The target is a LuxR family transcriptional regulator from Listeria, possibly a single domain of it: MNIDNICASKLKAIIISEIKNNHYETLRYVLFSEKDMTPFAVHLFWEDGNFIVNSRDERSYVVGKSFEFNSFEEAKEKFFRTLFLSVKRNRSDVEEGYQADYPSPLWQK

The starting binder is an antibody Fv: VH: QITLKESGPTLVKPTQTLTLTCTVSGFSLTGYQVNWIRQPPGKALEWLGVIYRNDKKYYNAAFMSRLTITKDNSKNQVVLTMNNMDPVDTATYYCARGERFGFSYLFKYWGQGTLVTVSS VL: DIQMTQSPSSLSASVGDRVTITCKASQDINIILAWYQQKPGKAPKLLIYDATNRATGVPDRFSGSGYGTDFTFTISSLQPEDIATYFCQQAFSLPWTFGQGTKLEIK

Here is the predicted structure of the unmutated complex.
């Protein structure tokens, strides 16, 4: 049922490397810490035999639904697509004169 | 209660200019974008353009040479002007409020629509 | 412009049937696709956003799936009040574009 700490650390390192390669360091994301309350964060964690990806709102409630994957590669793909969508939406919000979810230099491009 | 209502002429002759007014209630034009969308009889919806809360405007390129959208925040009115009308422009014209749904801006609140017929 | 192509253009089904409608985008739009219901003489009603999420108050029998260019809308058990035209809309990039619609009838 539970992923061990060594495996989680290795998977975190893979994701953090890809975060850096995409220049997503200023985005809010949470890895393997389901109860982290960071507003607007995109989550990837392990629960009951599956990798889970979801997005959180300003009060850290799940937005829409959680997505379940047997495969880390599929979960990682969904996680990065979700980050891409977050950038696209916040850029659109700034263009329209709305306040972005949180500050990031990524909203200007 | 959020409402939008289109008003203006229902019959326009070819080459004339169409002016439609969208009157909104229950929200402020300083807080939300308003879109114009039309539907020719029996055909797909066509997005015409948007005026954002910060007064930026974007028009569908297919119409932008003859299309103007303006608004008056104090009167709660958004105005569509479309020059050089042609019979193919016969459609039901809607104004709709755009708002966030997840990663998208979509249209939950629509006016009832007004049928504009372009004929001699 | 992103073209949205729906299949089929019309469909007859019986009450209780599972109904499936497809929508294809001319380029990758990720999940940024909505489904609307439109009854004669009425403005459209938003049903599904971000490909899979039901808008508030939309019955559970309505669902959506898809990613990239290929999307599916499903009514799990058709009800008499579901007679309408259904269409998709991409909200990935301006101009917003709509599918041509699927007219659903009860046979």
């Amino acid at each position: 049922m539970n992923i061990d700490n060594i495996c989680a650390s290795k998977l975190k390192a893979i994701i953090i490397s890809e975060i850096k390669n995409n220049h997503y360091e200023t985005l809010r994301y949470v890895l393997f810490s389901e109860k982290d309350m960071t507003p607007f964060a995109v989550h990837l964690f392990w629960e009951d035999g599956n990798f889970i990806v979801n997005s959180r709102d300003e009060r850290s409630y799940v937005v829409g639904k959680s997505f379940e994957f047997n495969s880390f590669e599929e979960a990682k793909e969904k996680f990065f697509r979700t980050l891409f969508l977050s950038v696209k939406r916040n850029r659109s919000d700034v263009e329209e004169g709305y306040q972005a979810d949180y500050p990031s230099p990524l909203w200007q491009k | 209660q959020i409402t939008l209502k289109e008003s203006g002429p229902t019959l326009v002759k070819p080459t004339q200019t169409l002016t439609l007014t969208c009157t909104v209630s229950g929200f402020s034009l300083t807080g939300y974008q308003v879109n114009w969308i039309r539907q020719p009889p029996g055909k797909a919806l066509e997005w015409l353009g948007v005026i954002y809360r910060n007064d930026k405007k974007y028009y569908n390129a297919a119409f932008m040479s003859r299309l103007t959208i303006t608004k008056d925040n104090s009167k709660n009115q958004v105005v569509l002007t479309m020059n050089n009308m042609d019979p193919v422009d016969t459609a039901t014209y809607y104004c709709a409020r755009g708002e966030r749904f997840g990663f998208s801006y979509l249209f939950k609140y629509w006016g009832q629509g007004t049928l504009v017929t372009v004929s001699s | 412009d992103i073209q949205m192509t729906q299949s089929p253009s019309s469909l007859s089904a019986s009450v209780g049937d599972r109904v499936t409608i497809t929508c294809k985008a001319s380029q990758d739009i990720n999940i940024i696709l909505a489904w609307y219901q439109q009854k004669p003489g009425k403005a459209p009603k938003l049903l599904i956003y971000d490909a899979t999420n039901r808008a508030t108050g939309v019955p559970d029998r309505f669902s959506g799936s898809g990613y990239g260019t290929d999307f599916t809308f499903t009514i799990s058990s058709l009800q008499p009040e579901d007679i309408a035209t259904y269409f998709c809309q991409q909200a990935f990039s301006l101009p917003w574009t709509f599918g041509q619609g699927t007219k659903l009838e009860i046979k």

The site centers on a helix of the target and the loop after it. The light chain sits over R81, F84, L85 and K88, the heavy chain surrounds the acidic D93, E95 and E96 and reaches Y98, and CDR-H3 spans the two regions. Binder residues are always marked heavy or light, and unmarked residues are the target's. Numbering is sequential along each chain and follows no antibody scheme.

All structures and binding changes here are computed predictions, not measurements. Each step edits the current lead, the best design so far.

## Step 1: heavy Y52→N

Heavy Y52, in CDR-H2, rests against target E95 and E96. In silico, the asparagine variant's affinity is on par with the starting design, which remains the current lead. The shorter side chain reaches only E96, and heavy N54 and heavy K56 each lose a hydrogen bond to the target backbone. The ring's contact with E95 seems dispensable.

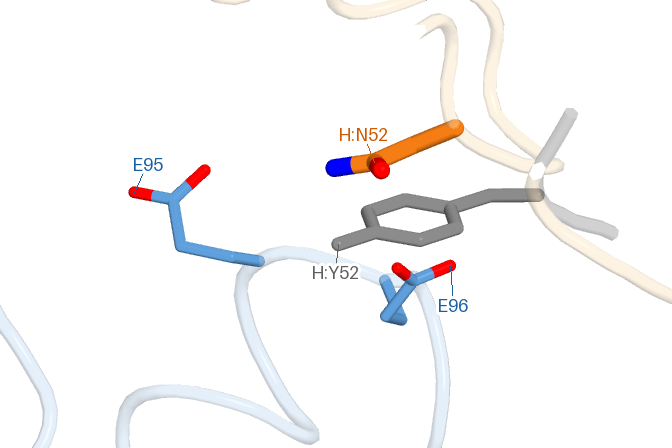
Heavy Y52→N beside E95 and E96, with the old side chain gray, the new one orange and target residues blue. Here and below, any dashes link polar atoms that lie close in one sampled model; the text counts only contacts that most of the models share.

## Step 2: heavy Y105→R

Heavy Y105, in CDR-H3, hydrogen-bonds to D93 and lies against Y98. With arginine in place, predicted binding rises sharply, and this variant becomes the current lead. Heavy R105 keeps the Y98 contact and forms salt bridges with D93 and E96, while heavy R100 gains a hydrogen bond to S92. Placing a positive charge between these carboxylates probably outweighs the CDR-H2 contacts that are lost.

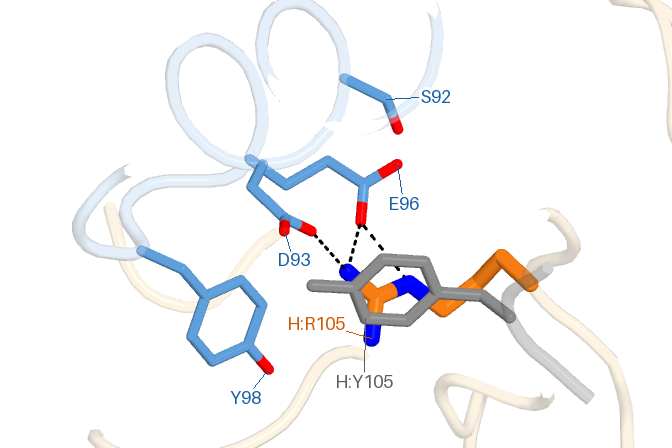
Heavy Y105→R with target S92, D93, E96 and Y98.

## Step 3: heavy R53→H

Heavy R53, in CDR-H2, lies along G97 and Y98 and hydrogen-bonds to the G97 backbone. Histidine is modeled here, and it appears to impair binding severely, so the edit is dropped. The variant cannot be placed reliably on the target, which leaves no contacts to explain the loss.

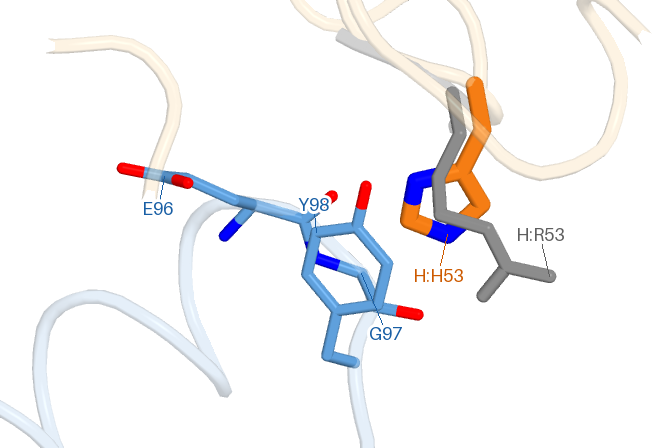
Heavy R53→H laid onto the earlier design's pose, near target E96, G97 and Y98.

## Step 4: light I32→L

Light I32, in CDR-L1, touches L85 and K88. From what the model says, leucine likely enhances binding, and the edit is carried forward. Its partners are unchanged. Moving the branch one carbon farther from the backbone may give a closer fit against L85 and the aliphatic stem of K88.

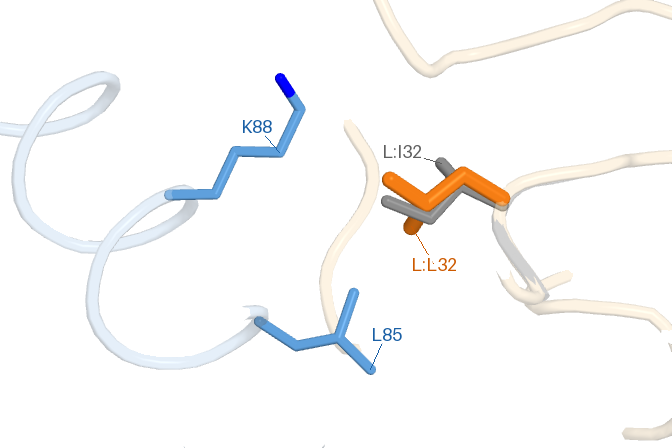
Light I32→L against target L85 and K88.

## Step 5: heavy F103→Y

Heavy F103, in CDR-H3, sits against L85 and R89. The model's output for tyrosine is greatly impaired binding, so phenylalanine stays. The new ring finds no stable contact, and the interface rearranges: other CDR-H3 residues meet Y98, while heavy Q33 loses its hydrogen bond to E96. The added hydroxyl may be too bulky or too polar for this spot.

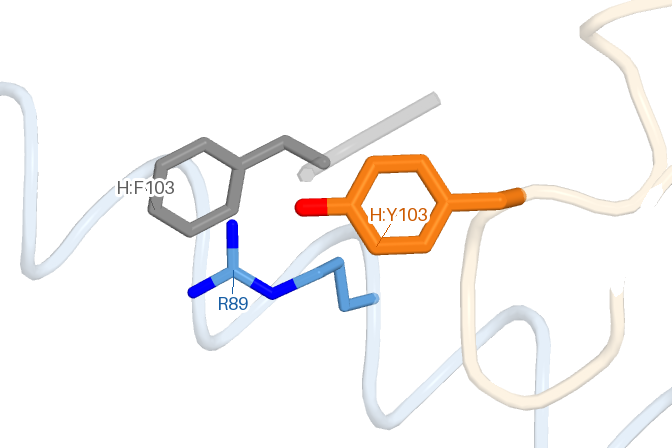
Heavy F103→Y near target R89, with the old binder laid onto the new pose.

## Step 6: heavy Y58→F

Heavy Y58, in CDR-H2, both touches and hydrogen-bonds to E95. Per the model, binding moves neither up nor down with phenylalanine, and the current lead stands. The ring still meets E95 without the hydrogen bond. That bond probably adds little, as is common where water can substitute.

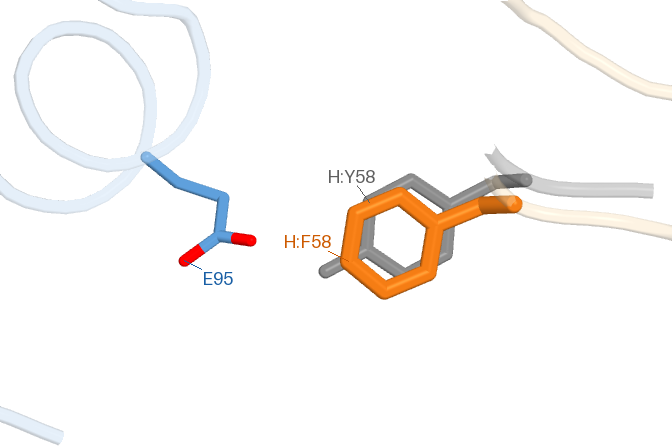
Heavy Y58→F beside target E95.

## Step 7: heavy R53→K

Lysine replaces the arginine that contacts G97 and Y98. In silico, affinity is comparable to that of the current lead, which is retained. Heavy K53 reaches both residues but makes no hydrogen bond to the G97 backbone, suggesting that this bond is not essential.

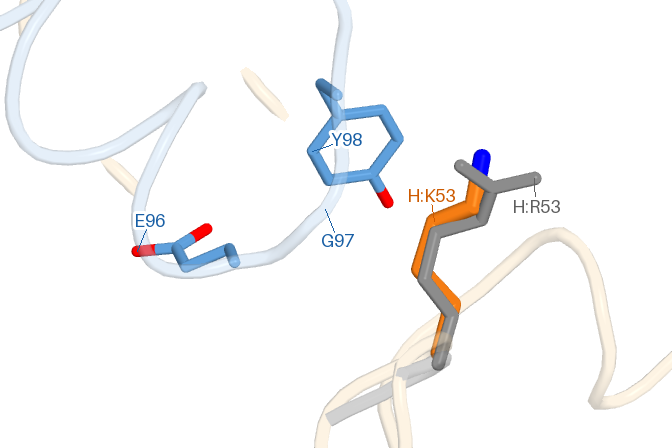
Heavy R53→K with target E96, G97 and Y98.

## Step 8: heavy Y52→R

The tyrosine against E95 and E96 now becomes arginine. With this edit in place, predicted binding falls, and tyrosine is kept. Heavy R52 forms salt bridges with both glutamates, but heavy K56 loses its own bridge to E95, and heavy R53 and heavy N54 no longer rest on G97. The new charge may compete with its neighbors and unsettle the loop.

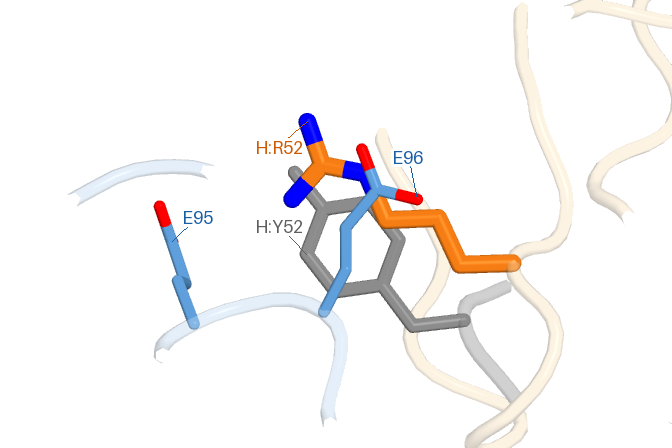
Heavy Y52→R beside target E95 and E96.

## Step 9: light T52→Y

Light T52, in CDR-L2, has no lasting contact with the target. The modeled tyrosine appears to enhance binding, and it joins the current lead. Its ring reaches K65 in a target loop and F67 in a strand. Elsewhere, light D28 gains a salt bridge with R81, and the heavy G102 backbone hydrogen-bonds to R89. The larger side chain probably helps by covering surface that threonine cannot reach.

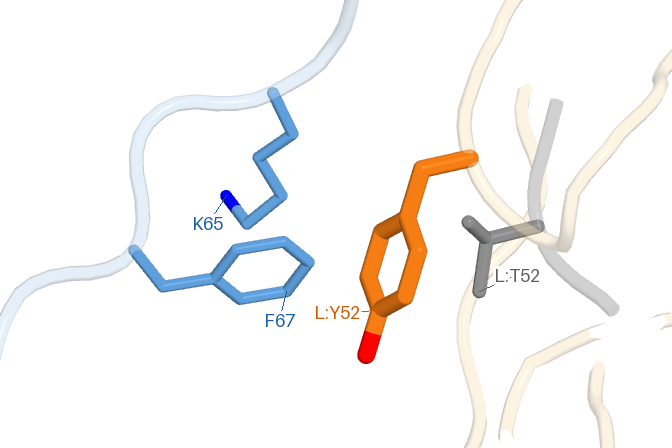
Light T52→Y with target K65 and F67.

## Step 10: heavy R105→K

Heavy R105 pairs with D93 and E96. From what the model says, lysine likely has no real effect on binding, so arginine remains. Heavy K105 keeps both salt bridges and leans on E96 and Y98, though heavy R100 loses its bond to S92. Positive charge on a long side chain seems to be what counts here.

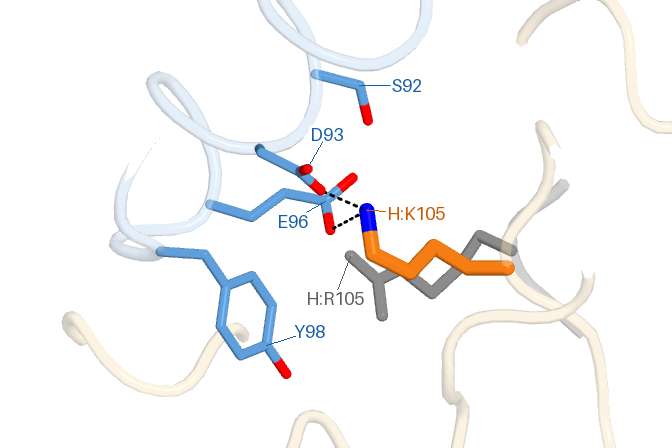
Heavy R105→K among target S92, D93, E96 and Y98.

## Step 11: light Y52→W

Light Y52 covers K65 and F67. For tryptophan, the model returns essentially unaltered binding, and the current lead keeps tyrosine. The indole meets the same residues, so either aromatic side chain seems large enough for this patch.

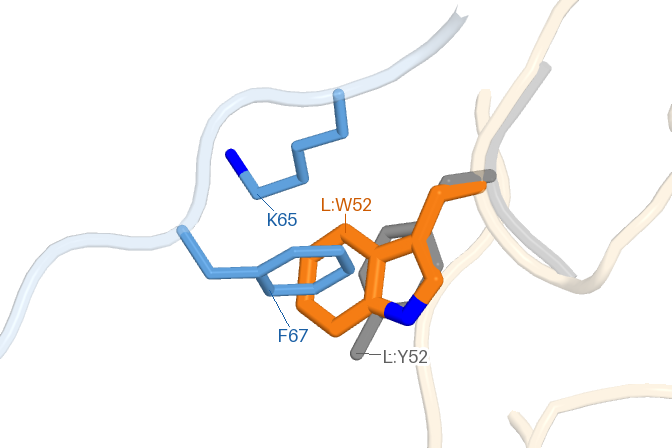
Light Y52→W against target K65 and F67.

## Step 12: light L32→G

Glycine removes the side chain that touches L85 and K88. Per the model, binding moves steeply downward, and the edit is discarded. Light G32 holds no consistent contact, and the binder shifts: heavy G31 loses its backbone hydrogen bond to Y98, and heavy R105 comes close to the like charge of R89. Leucine probably helps seat the whole Fv, and glycine may also loosen CDR-L1.

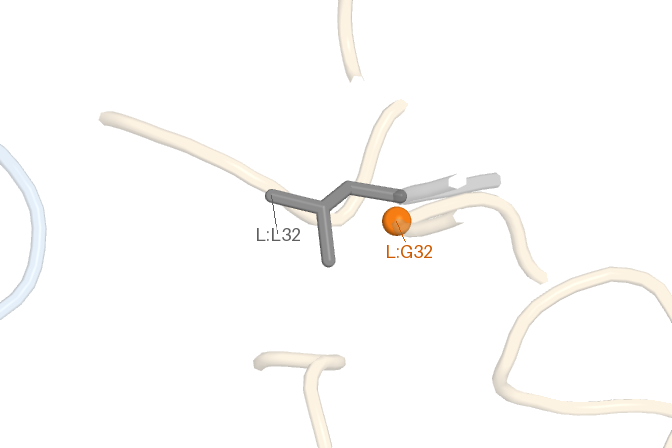
Light L32→G, with the old binder laid onto the new pose and no target residue close enough to draw.

## Step 13: heavy R53→K alongside light Y52

Lysine again replaces the arginine at G97 and Y98, this time in a current lead that carries light Y52. In silico, affinity is about level, and arginine stays. Lysine still touches both residues without bonding to the G97 backbone. Contacts come and go elsewhere along the heavy chain, with no apparent net effect.

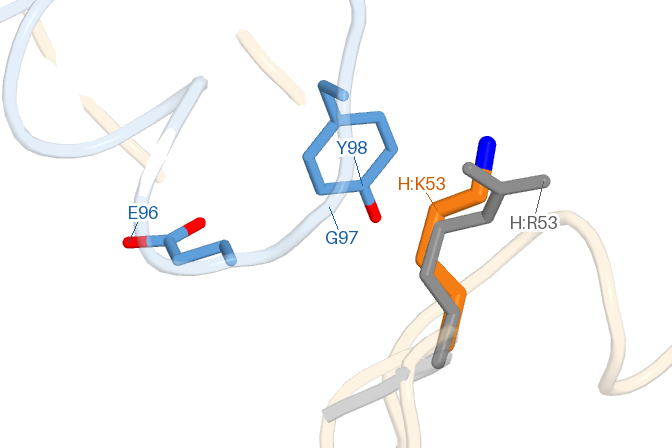
Heavy R53→K near target E96, G97 and Y98.

## Step 14: heavy F103→E

Glutamate replaces the ring that lies against L85 and R89. With it in place, predicted binding drops sharply, so the current lead is unchanged. No dependable pose emerges. One plausible reading is that a carboxylate cannot replace nonpolar contact with L85, even with the positive R89 nearby.

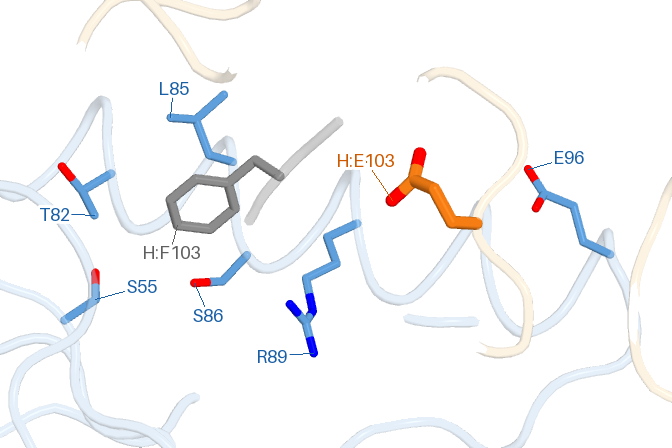
Heavy F103→E laid onto the earlier design's pose, near target T82, L85, S86 and R89.

## Step 15: heavy R53→L

This edit takes the charge away from the side chain along G97 and Y98. As modeled, leucine appears to impair binding, and it is not kept. It touches both residues but lacks the bond to G97. Heavy G31 also loses its bond to Y98, and heavy Y52 and heavy Y58 no longer rest on E95. Those losses occur in step 13 too, so the contacts alone do not explain the decline.

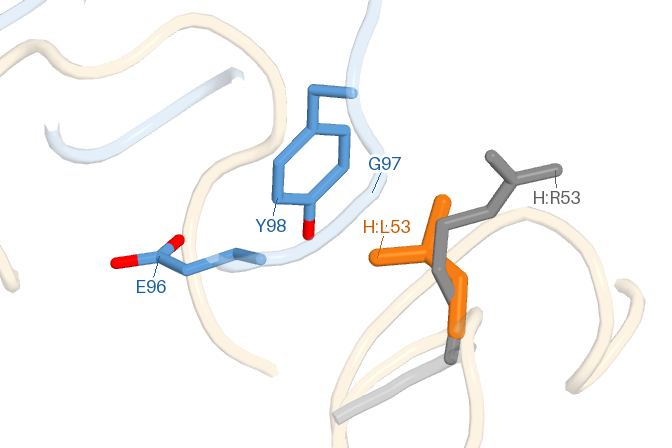
Heavy R53→L with target E96, G97 and Y98.

## Step 16: heavy R53→I

Isoleucine now takes the place of the same arginine at G97 and Y98. From what the model says, it likely leaves binding much as it is, and the current lead stands. It touches both residues and gives up only the hydrogen bond. Charge therefore seems unnecessary here, and the contrast with leucine and histidine hints that shape matters.

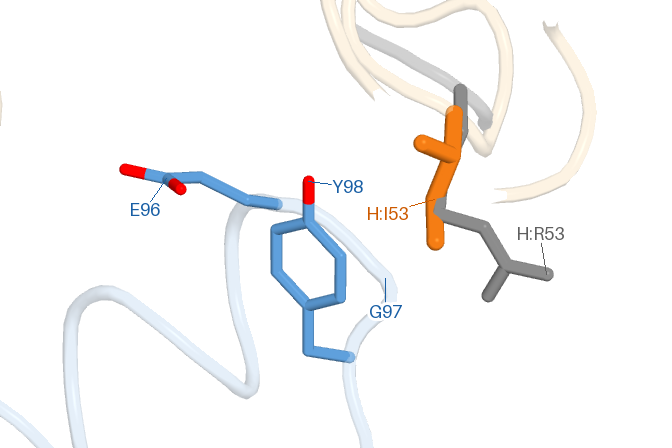
Heavy R53→I beside target E96, G97 and Y98.

## Step 17: heavy F103→K

Lysine replaces the phenylalanine at L85 and R89. The model's output is severely impaired binding, and the edit is set aside. The binder's placement is too uncertain to read contacts from. Repulsion from R89 could contribute, but since tyrosine and glutamate also fare badly, the likelier common cause is polarity in a spot suited to a plain nonpolar ring.

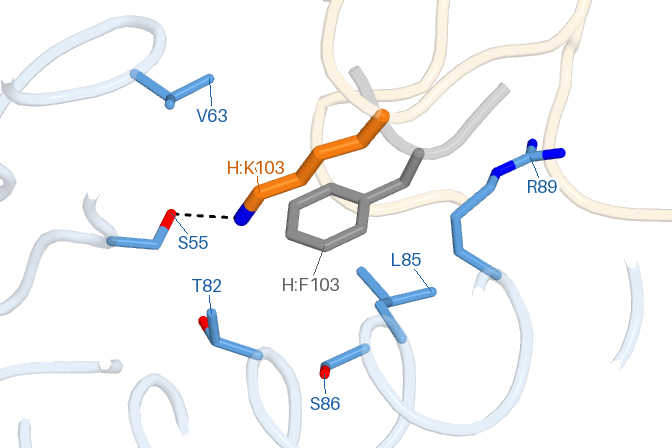
Heavy F103→K laid onto the earlier design's pose, near target T82, L85, S86 and R89.

## The final design and what the target wants

The best design overall carries heavy Y105→R, light I32→L and light T52→Y, and it is predicted to bind far better than the start, with a confidently modeled interface.

Its sequence is: VH: QITLKESGPTLVKPTQTLTLTCTVSGFSLTGYQVNWIRQPPGKALEWLGVIYRNDKKYYNAAFMSRLTITKDNSKNQVVLTMNNMDPVDTATYYCARGERFGFSRLFKYWGQGTLVTVSS VL: DIQMTQSPSSLSASVGDRVTITCKASQDINILLAWYQQKPGKAPKLLIYDAYNRATGVPDRFSGSGYGTDFTFTISSLQPEDIATYFCQQAFSLPWTFGQGTKLEIK

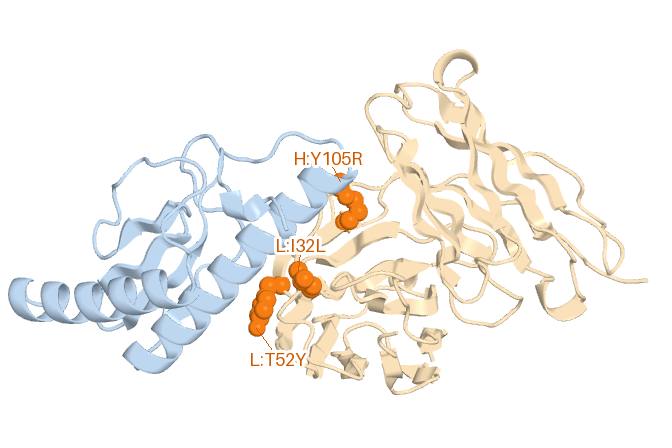
The final complex, with the target pale blue, the binder pale orange and the side chains that differ from the start as orange spheres.

The predictions favor a binder that matches both the acidic and the nonpolar parts of the target helix. At D93 and E96, they favor a long, positive side chain from heavy 105, either arginine or lysine. Around L85, they favor phenylalanine at heavy 103 and an aliphatic side chain at light 32, with leucine ahead of isoleucine. Tyrosine or tryptophan at light 52 extends the interface to K65 and F67.

CDR-H2 allows more choice. Predicted binding is similar with tyrosine or asparagine at heavy 52, with arginine, lysine or isoleucine at heavy 53, and with tyrosine or phenylalanine at heavy 58.

The predictions argue most strongly against a hydroxyl or a charge at heavy 103, glycine at light 32 and histidine at heavy 53. They also disfavor leucine at heavy 53 and arginine at heavy 52, where new salt bridges appear to come at the expense of the neighbors' contacts.